A tryptophan on a β-strand was the bulkiest residue of the site considered here, a patch of strands and loops where leucines and glycines lay among acidic side chains. The target was a Knr4/Smi1-like domain-containing protein from Acidobacteriota, and the binder was a 64-residue minibinder.

Target sequence: MNIRQLFSEPERHWSAKPGATPEQLSLLIASSRVSLPTEYLDLLRYSNGGEGPLALEPLWFALNSTSECVELFHSDNEVSTSFPGFVFFGTNGGLETMGFDTRTETPWRIVMLDPIAGPSSCVEIAPDISAFILRIGIER

Starting binder: MSRRIIPKREFFRLAVEILVENGIPPPEAKRALYRYLYDHGIFHGHEFTEEELREAVEELLRQQ

Folding the sequences together gives this model.
Amino acid sequence: MNIRQLFSEPERHWSAKPGATPEQLSLLIASSRVSLPTEYLDLLRYSNGGEGPLALEPLWFALNSTSECVELFHSDNEVSTSFPGFVFFGTNGGLETMGFDTRTETPWRIVMLDPIAGPSSCVEIAPDISAFILRIGIER
Amino acid sequence: MSRRIIPKREFFRLAVEILVENGIPPPEAKRALYRYLYDHGIFHGHEFTEEELREAVEELLRQQ
């Protein structure tokens, strides 16, 4: 997936950050207990963090930087221990976190949940990471 | 003595808590709150006032 070309489209509104360096991506990969999808790594290579509208409810997406994800992936982190079947990579700017539902085989669906409400609040927001990325920066 | 400035995360949690205590299911409370804040141009704020909290909750409860 060519993220730079996709995000150059005039209808996409993304507040980009400098892309992740190879060293930052290597640390993230080493910190992850799962094999991270290539499309997600391509997104981080383009923008290490950032935010914009989302063409899905909840209407907004804020991408975690690699360093934020490394902290979330740490085995002592409360989120990691409370949600072992999920790998989170962002938020909706409100109370919900977003990420991969790793309880099944790849490709993983993208879900949103409220960490305070717990796993019962989990809802699907895209069938896979590629479908999710196509919606980033697009308003309804 | 009222709080003049409320950080975003606290504002969102307080507003949702009030809506839920008044009978709105949590997913609906969050959707309604986020839509309200978006429509009023304040969803992207980092800080909110106690007046903004009161106005949002009163309007959303009135819509019940």

All structures and effects described here came from computational prediction, and none was measured. Each candidate carried one substitution and was compared with the baseline, the best design up to that point. The starting binder could not be placed on the target with confidence.

Given Y34A, the first candidate was expected to fall short of the baseline in binding. The substitution trimmed a tyrosine in the binder's second helix to a methyl group. Neither version had a reliable placement, so contacts could not explain the difference, and the starting design stayed.

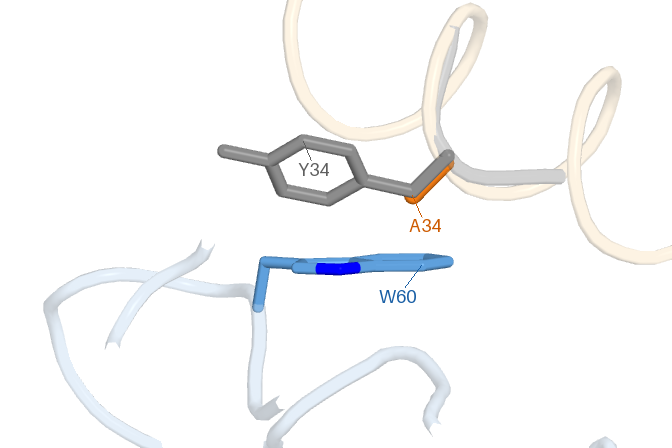
Y34A near target W60, with the old side chain in gray, the new one in orange and target residues in blue. These views use one predicted model apiece and draw its polar contacts as dashes; some don't hold up in repeat predictions, and the text doesn't count them.

The P26Y candidate was predicted to bind far more strongly than the baseline. With proline at this position in the second helix, the complex had been uncertain. With tyrosine it took a definite arrangement, in which Y26 hydrogen-bonded to target D114 and lay against both D114 and I116. Tyrosine offers a hydroxyl for a carboxylate and a ring for a nonpolar neighbour, which plausibly suited this mixed loop. P26Y was carried forward.

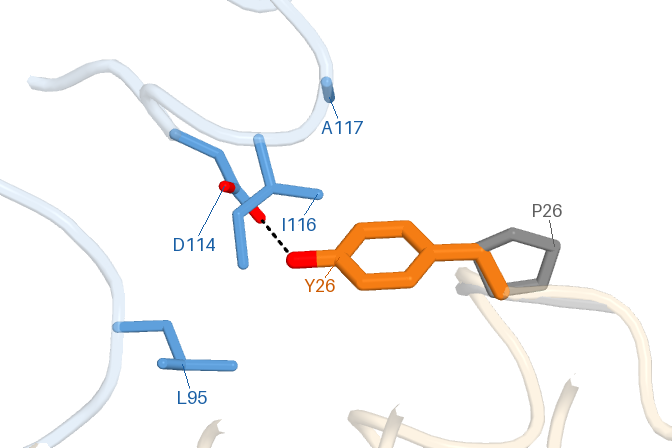
P26Y with target L95, D114, I116 and A117.

For F43K, the modelled result was a large loss of affinity. F43, in a binder loop, had rested against target P58 and G93, and with lysine the binder no longer docked convincingly. Proline and glycine present surfaces that a flat ring can cover well, and a flexible, charged chain was probably a poor replacement. F43 was retained.

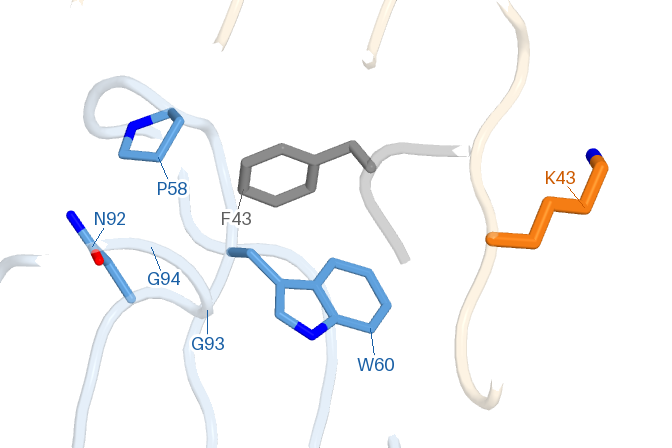
F43K with target P58, W60, N92, G93 and G94.

When the binder carried F43R, its predicted affinity also fell steeply. The ring's contacts with target P58 and G93 again gave way to an uncertain complex. Arginine has a flat end group, but it is charged and costly to remove from water. Together, the two results suggested that this spot needed a nonpolar surface, even on an acidic target.

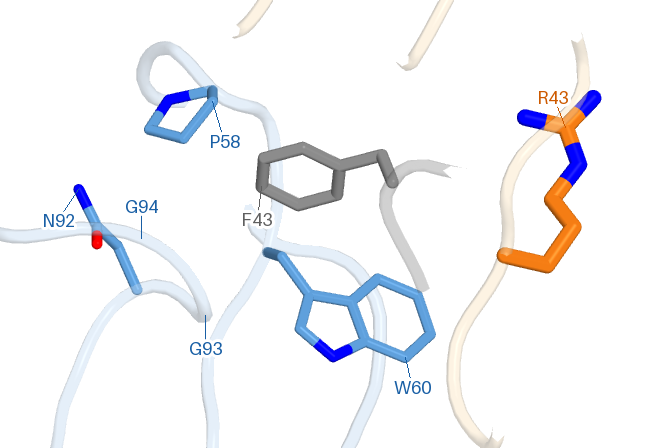
F43R with target P58, W60, N92, G93 and G94.

With R54E, the candidate was expected to bind less well than the baseline. This position in the binder's third helix made no lasting contact with the target as either residue. Binder V16 newly touched target L95, which did not account for a decline. Reversing the charge might have disturbed the binder's own helices or weakened its attraction to the acidic site, but either was conjecture. R54 stayed.

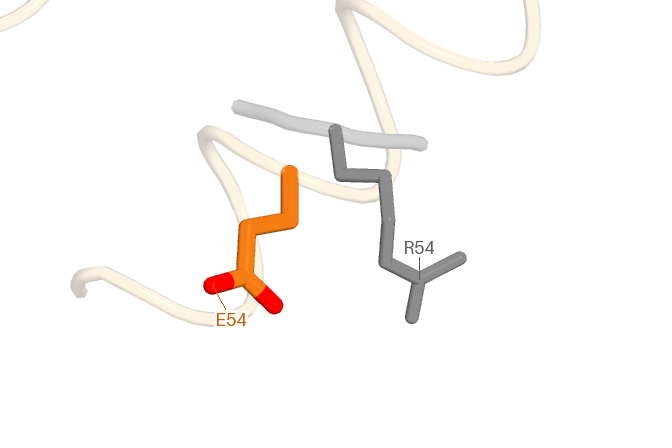
R54E, with no target residue close enough to be drawn.

The Y34N candidate showed stronger computed binding than the baseline. Y34 had lain against target P58, G94 and E96, with hydrogen bonds to E96 and the backbone of L95. The smaller asparagine bonded to target E57 and N92 instead, and the binder shifted. Binder V16 met target L95, R31 met E57, and Y38 met L59. In exchange, binder K8 lost its hydrogen bond to the target G93 backbone, Y26 left I116, and K30 stopped leaning on E96.

A short amide may have permitted a better overall seating while still supplying hydrogen bonds. Alanine could not have supplied them, though it had been tried in a different background. Y34N joined P26Y in the baseline.

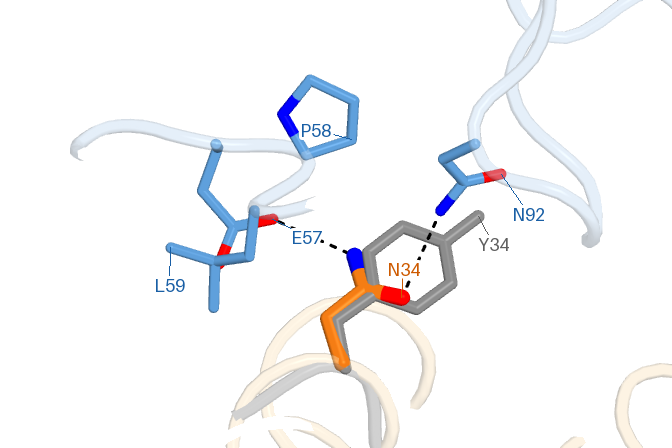
Y34N with target E57, P58, L59 and N92.

Tried on this baseline, F43K came out as a large predicted loss in affinity. After the shift, F43 had been lying against target L59 and W60, and lysine once more left the binder without a dependable position. The ring had changed partners, but its surroundings were still nonpolar and apparently still unsuited to a charge. F43 remained.

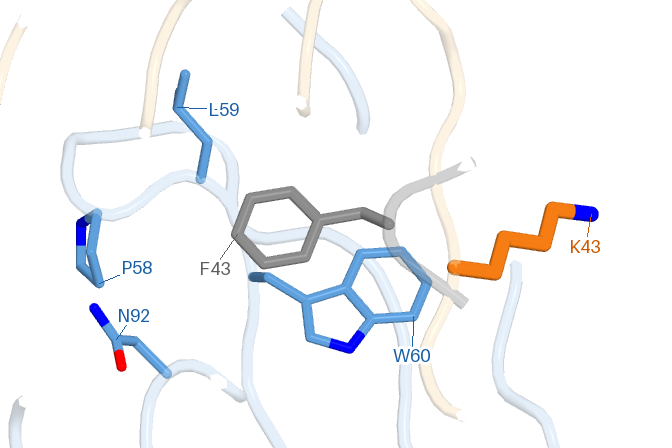
F43K with target P58, L59, W60 and N92.

With H44M in the binder, modelled affinity dropped sharply. H44, the next residue in the loop, had sat against target W60, whereas the methionine version could not be confidently placed. A flexible thioether probably matched the flat indole of tryptophan less well than the histidine ring did. H44 was kept.

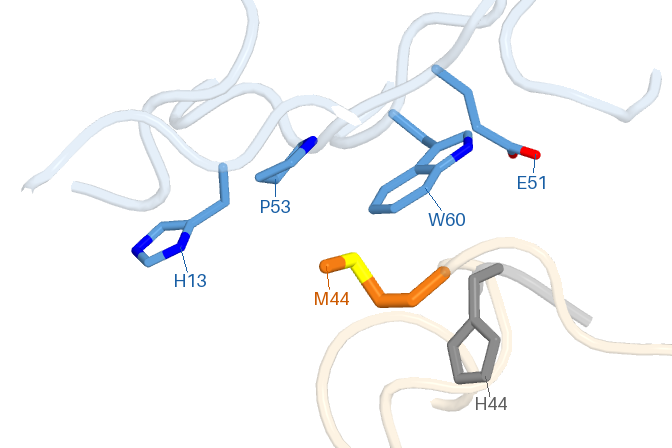
H44M with target H13, E51, P53 and W60.

Given F12V, the candidate was expected to fall far below the baseline in binding. F12, in the binder's first helix, had covered target G94 and L95, and valine still reached both. The losses lay in the binder's loop: F43 left target L59, H44 moved from W60 to E51, and H46 lost its hydrogen bond to E51. Binder K8 gained a hydrogen bond to the target N92 backbone, evidently too little to compensate. The bulk of phenylalanine may have held the binder in the position its loop required, and F12 stayed.

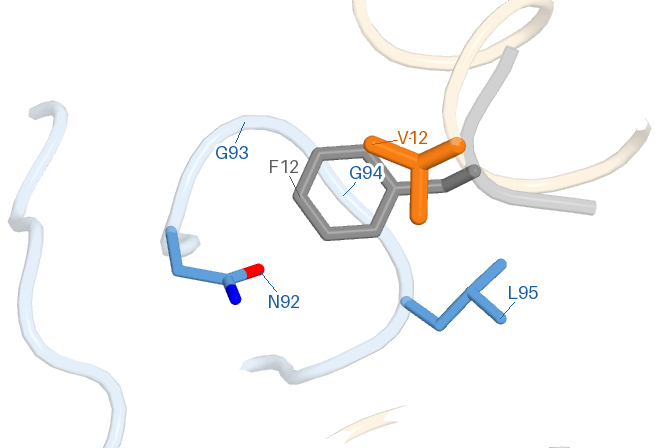
F12V with target N92, G93, G94 and L95.

The P27E candidate was predicted to bind more tightly than the baseline. P27, early in the second helix, had made no consistent contact with the target. The glutamate sat near target E96 and D114, where like charges would ordinarily repel, so the contacts did not explain the gain. Glutamate often suits the start of a helix, and the benefit may have arisen within the binder. P27E was carried forward.

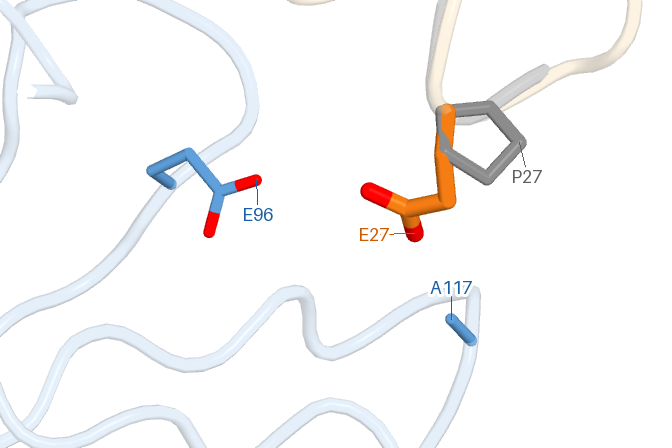
P27E with target E96 and A117.

The computed verdict on N34Q was a large loss in affinity. N34 had hydrogen-bonded to target E57 and N92, while glutamine, one methylene longer, touched P58 and bonded to its backbone. Binder R13 and Y26 gained contact with target L95, but K30 lost its close contact with D114, R31 with E57, and R35 with L59. Since the amide group was the same, reach seemed to be what mattered, with the longer chain unsettling neighbours along the helix. N34 was retained.

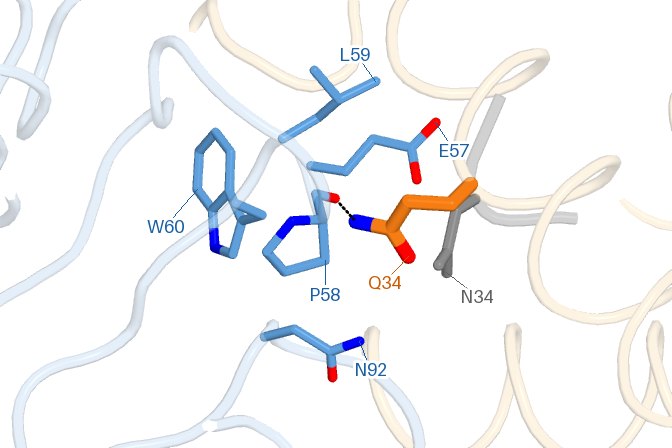
N34Q with target E57, P58, L59, W60 and N92.

When the baseline containing E27 received H44M, its predicted affinity fell. This time the complex stayed well defined, and methionine touched target W60 as histidine had. An unchanged partner said little about the cause, but both attempts were consistent with a ring fitting the tryptophan better. H44 stayed.

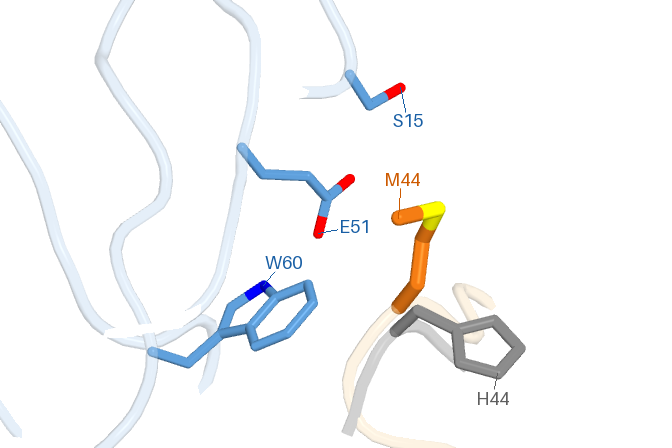
H44M with target S15, E51 and W60.

With H46Y, the candidate was expected to trail the baseline in binding. H46, in the same binder loop, had hydrogen-bonded to target E51. Tyrosine only grazed target K17 and E51, and binder K30 lost its close contact with target D114. Although tyrosine can donate a hydrogen bond, its hydroxyl lies farther out than the nitrogens of histidine and was probably misplaced for this carboxylate. H46 was kept.

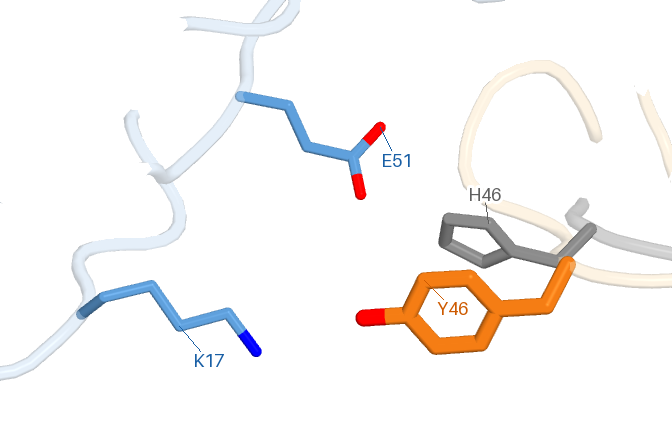
H46Y with target K17 and E51.

The E17P candidate was modelled as binding far more weakly than the baseline. Binder E17 had no persistent contact with the target, yet proline there left the whole complex uncertain. Proline lacks the backbone NH needed within a helix, so it probably distorted the first helix, which carried F12 and V16 to the interface. E17 remained.

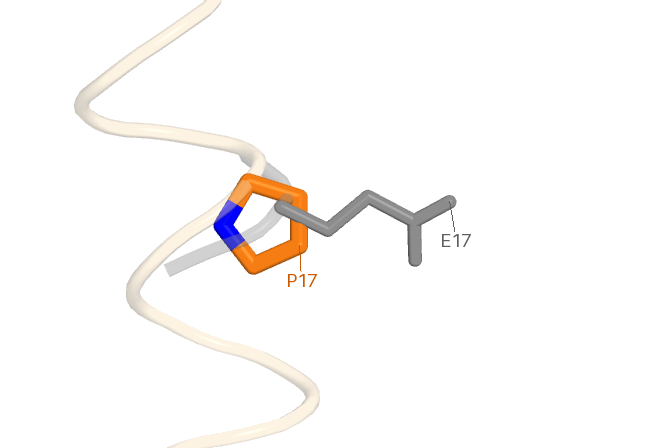
E17P, with no target residue close enough to be drawn.

For F12R, the prediction was a large drop in affinity. F12 had spread across target G93, G94 and L95, whereas arginine touched only G94. Binder K8 traded its contact with target G93 for a salt bridge to E51, while K30 lost its close contact with D114 and F43 left L59. With the valine result, this suggested that position 12 needed both size and nonpolar character. F12 was retained.

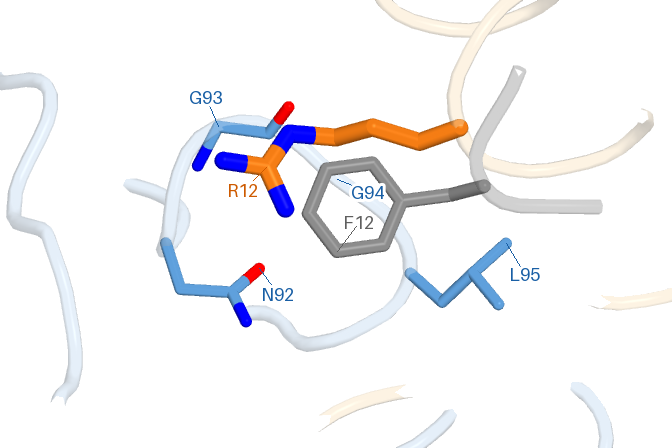
F12R with target N92, G93, G94 and L95.

When the binder carried R13L, its predicted affinity rose. R13, in the first helix, had made no stable contact with the target in the baseline. Leucine settled against target L95, alongside binder F12 and V16, and probably helped shield that nonpolar side chain from water. R13L was carried forward.

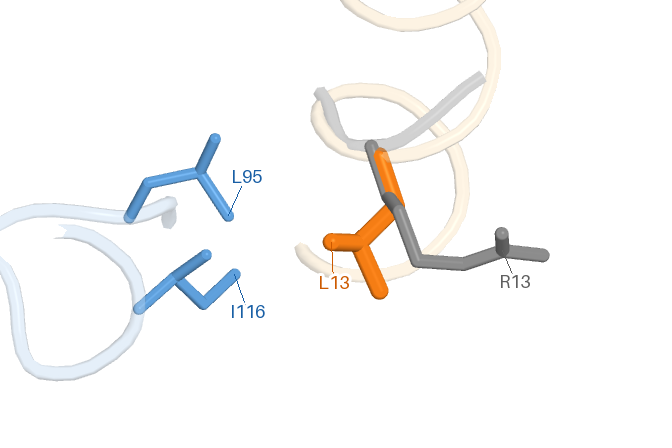
R13L with target L95 and I116.

The best design overall was R13L/P26Y/P27E/Y34N. It had a confidently modelled interface and was predicted to bind far better than the starting binder.

Final binder: MSRRIIPKREFFLLAVEILVENGIPYEEAKRALNRYLYDHGIFHGHEFTEEELREAVEELLRQQ

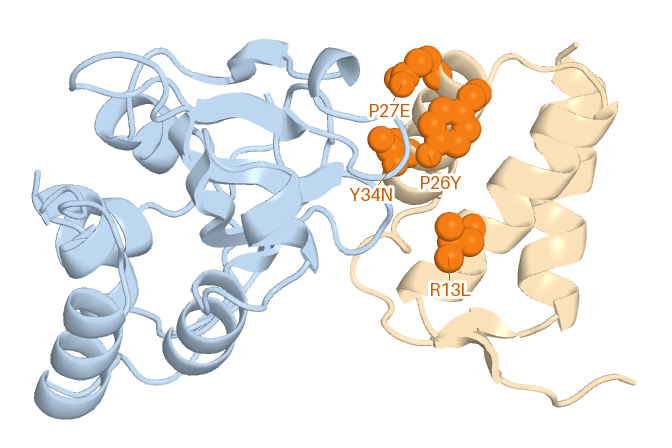
The whole final complex, with the target in pale blue, the binder in pale orange and side chains that differ from the start as orange spheres.

For this target, the predictions favored nonpolar cover over two patches. Around target G94 and L95, they favored a large aromatic residue at binder position 12 and a leucine at 13, accompanied by V16. At target L59 and W60, they favored the rings of binder F43 and H44. Polar contacts appeared to need the right reach: binder Y26 to target D114, the short N34 to E57 and N92, and H46 to E51. Glutamate was preferred to proline at binder position 27, for reasons the contacts left open. In the final model, binder K30 also formed salt bridges with target E96 and D114, and Y38 touched L59 and bonded to the E139 backbone, though neither was tested by substitution.

The predictions disfavored positive charge at binder positions 12 and 43, a small side chain at 12, a longer amide at 34, methionine at 44 and tyrosine at 46. Even away from the interface, they argued against proline within the first helix and against reversing the charge at position 54.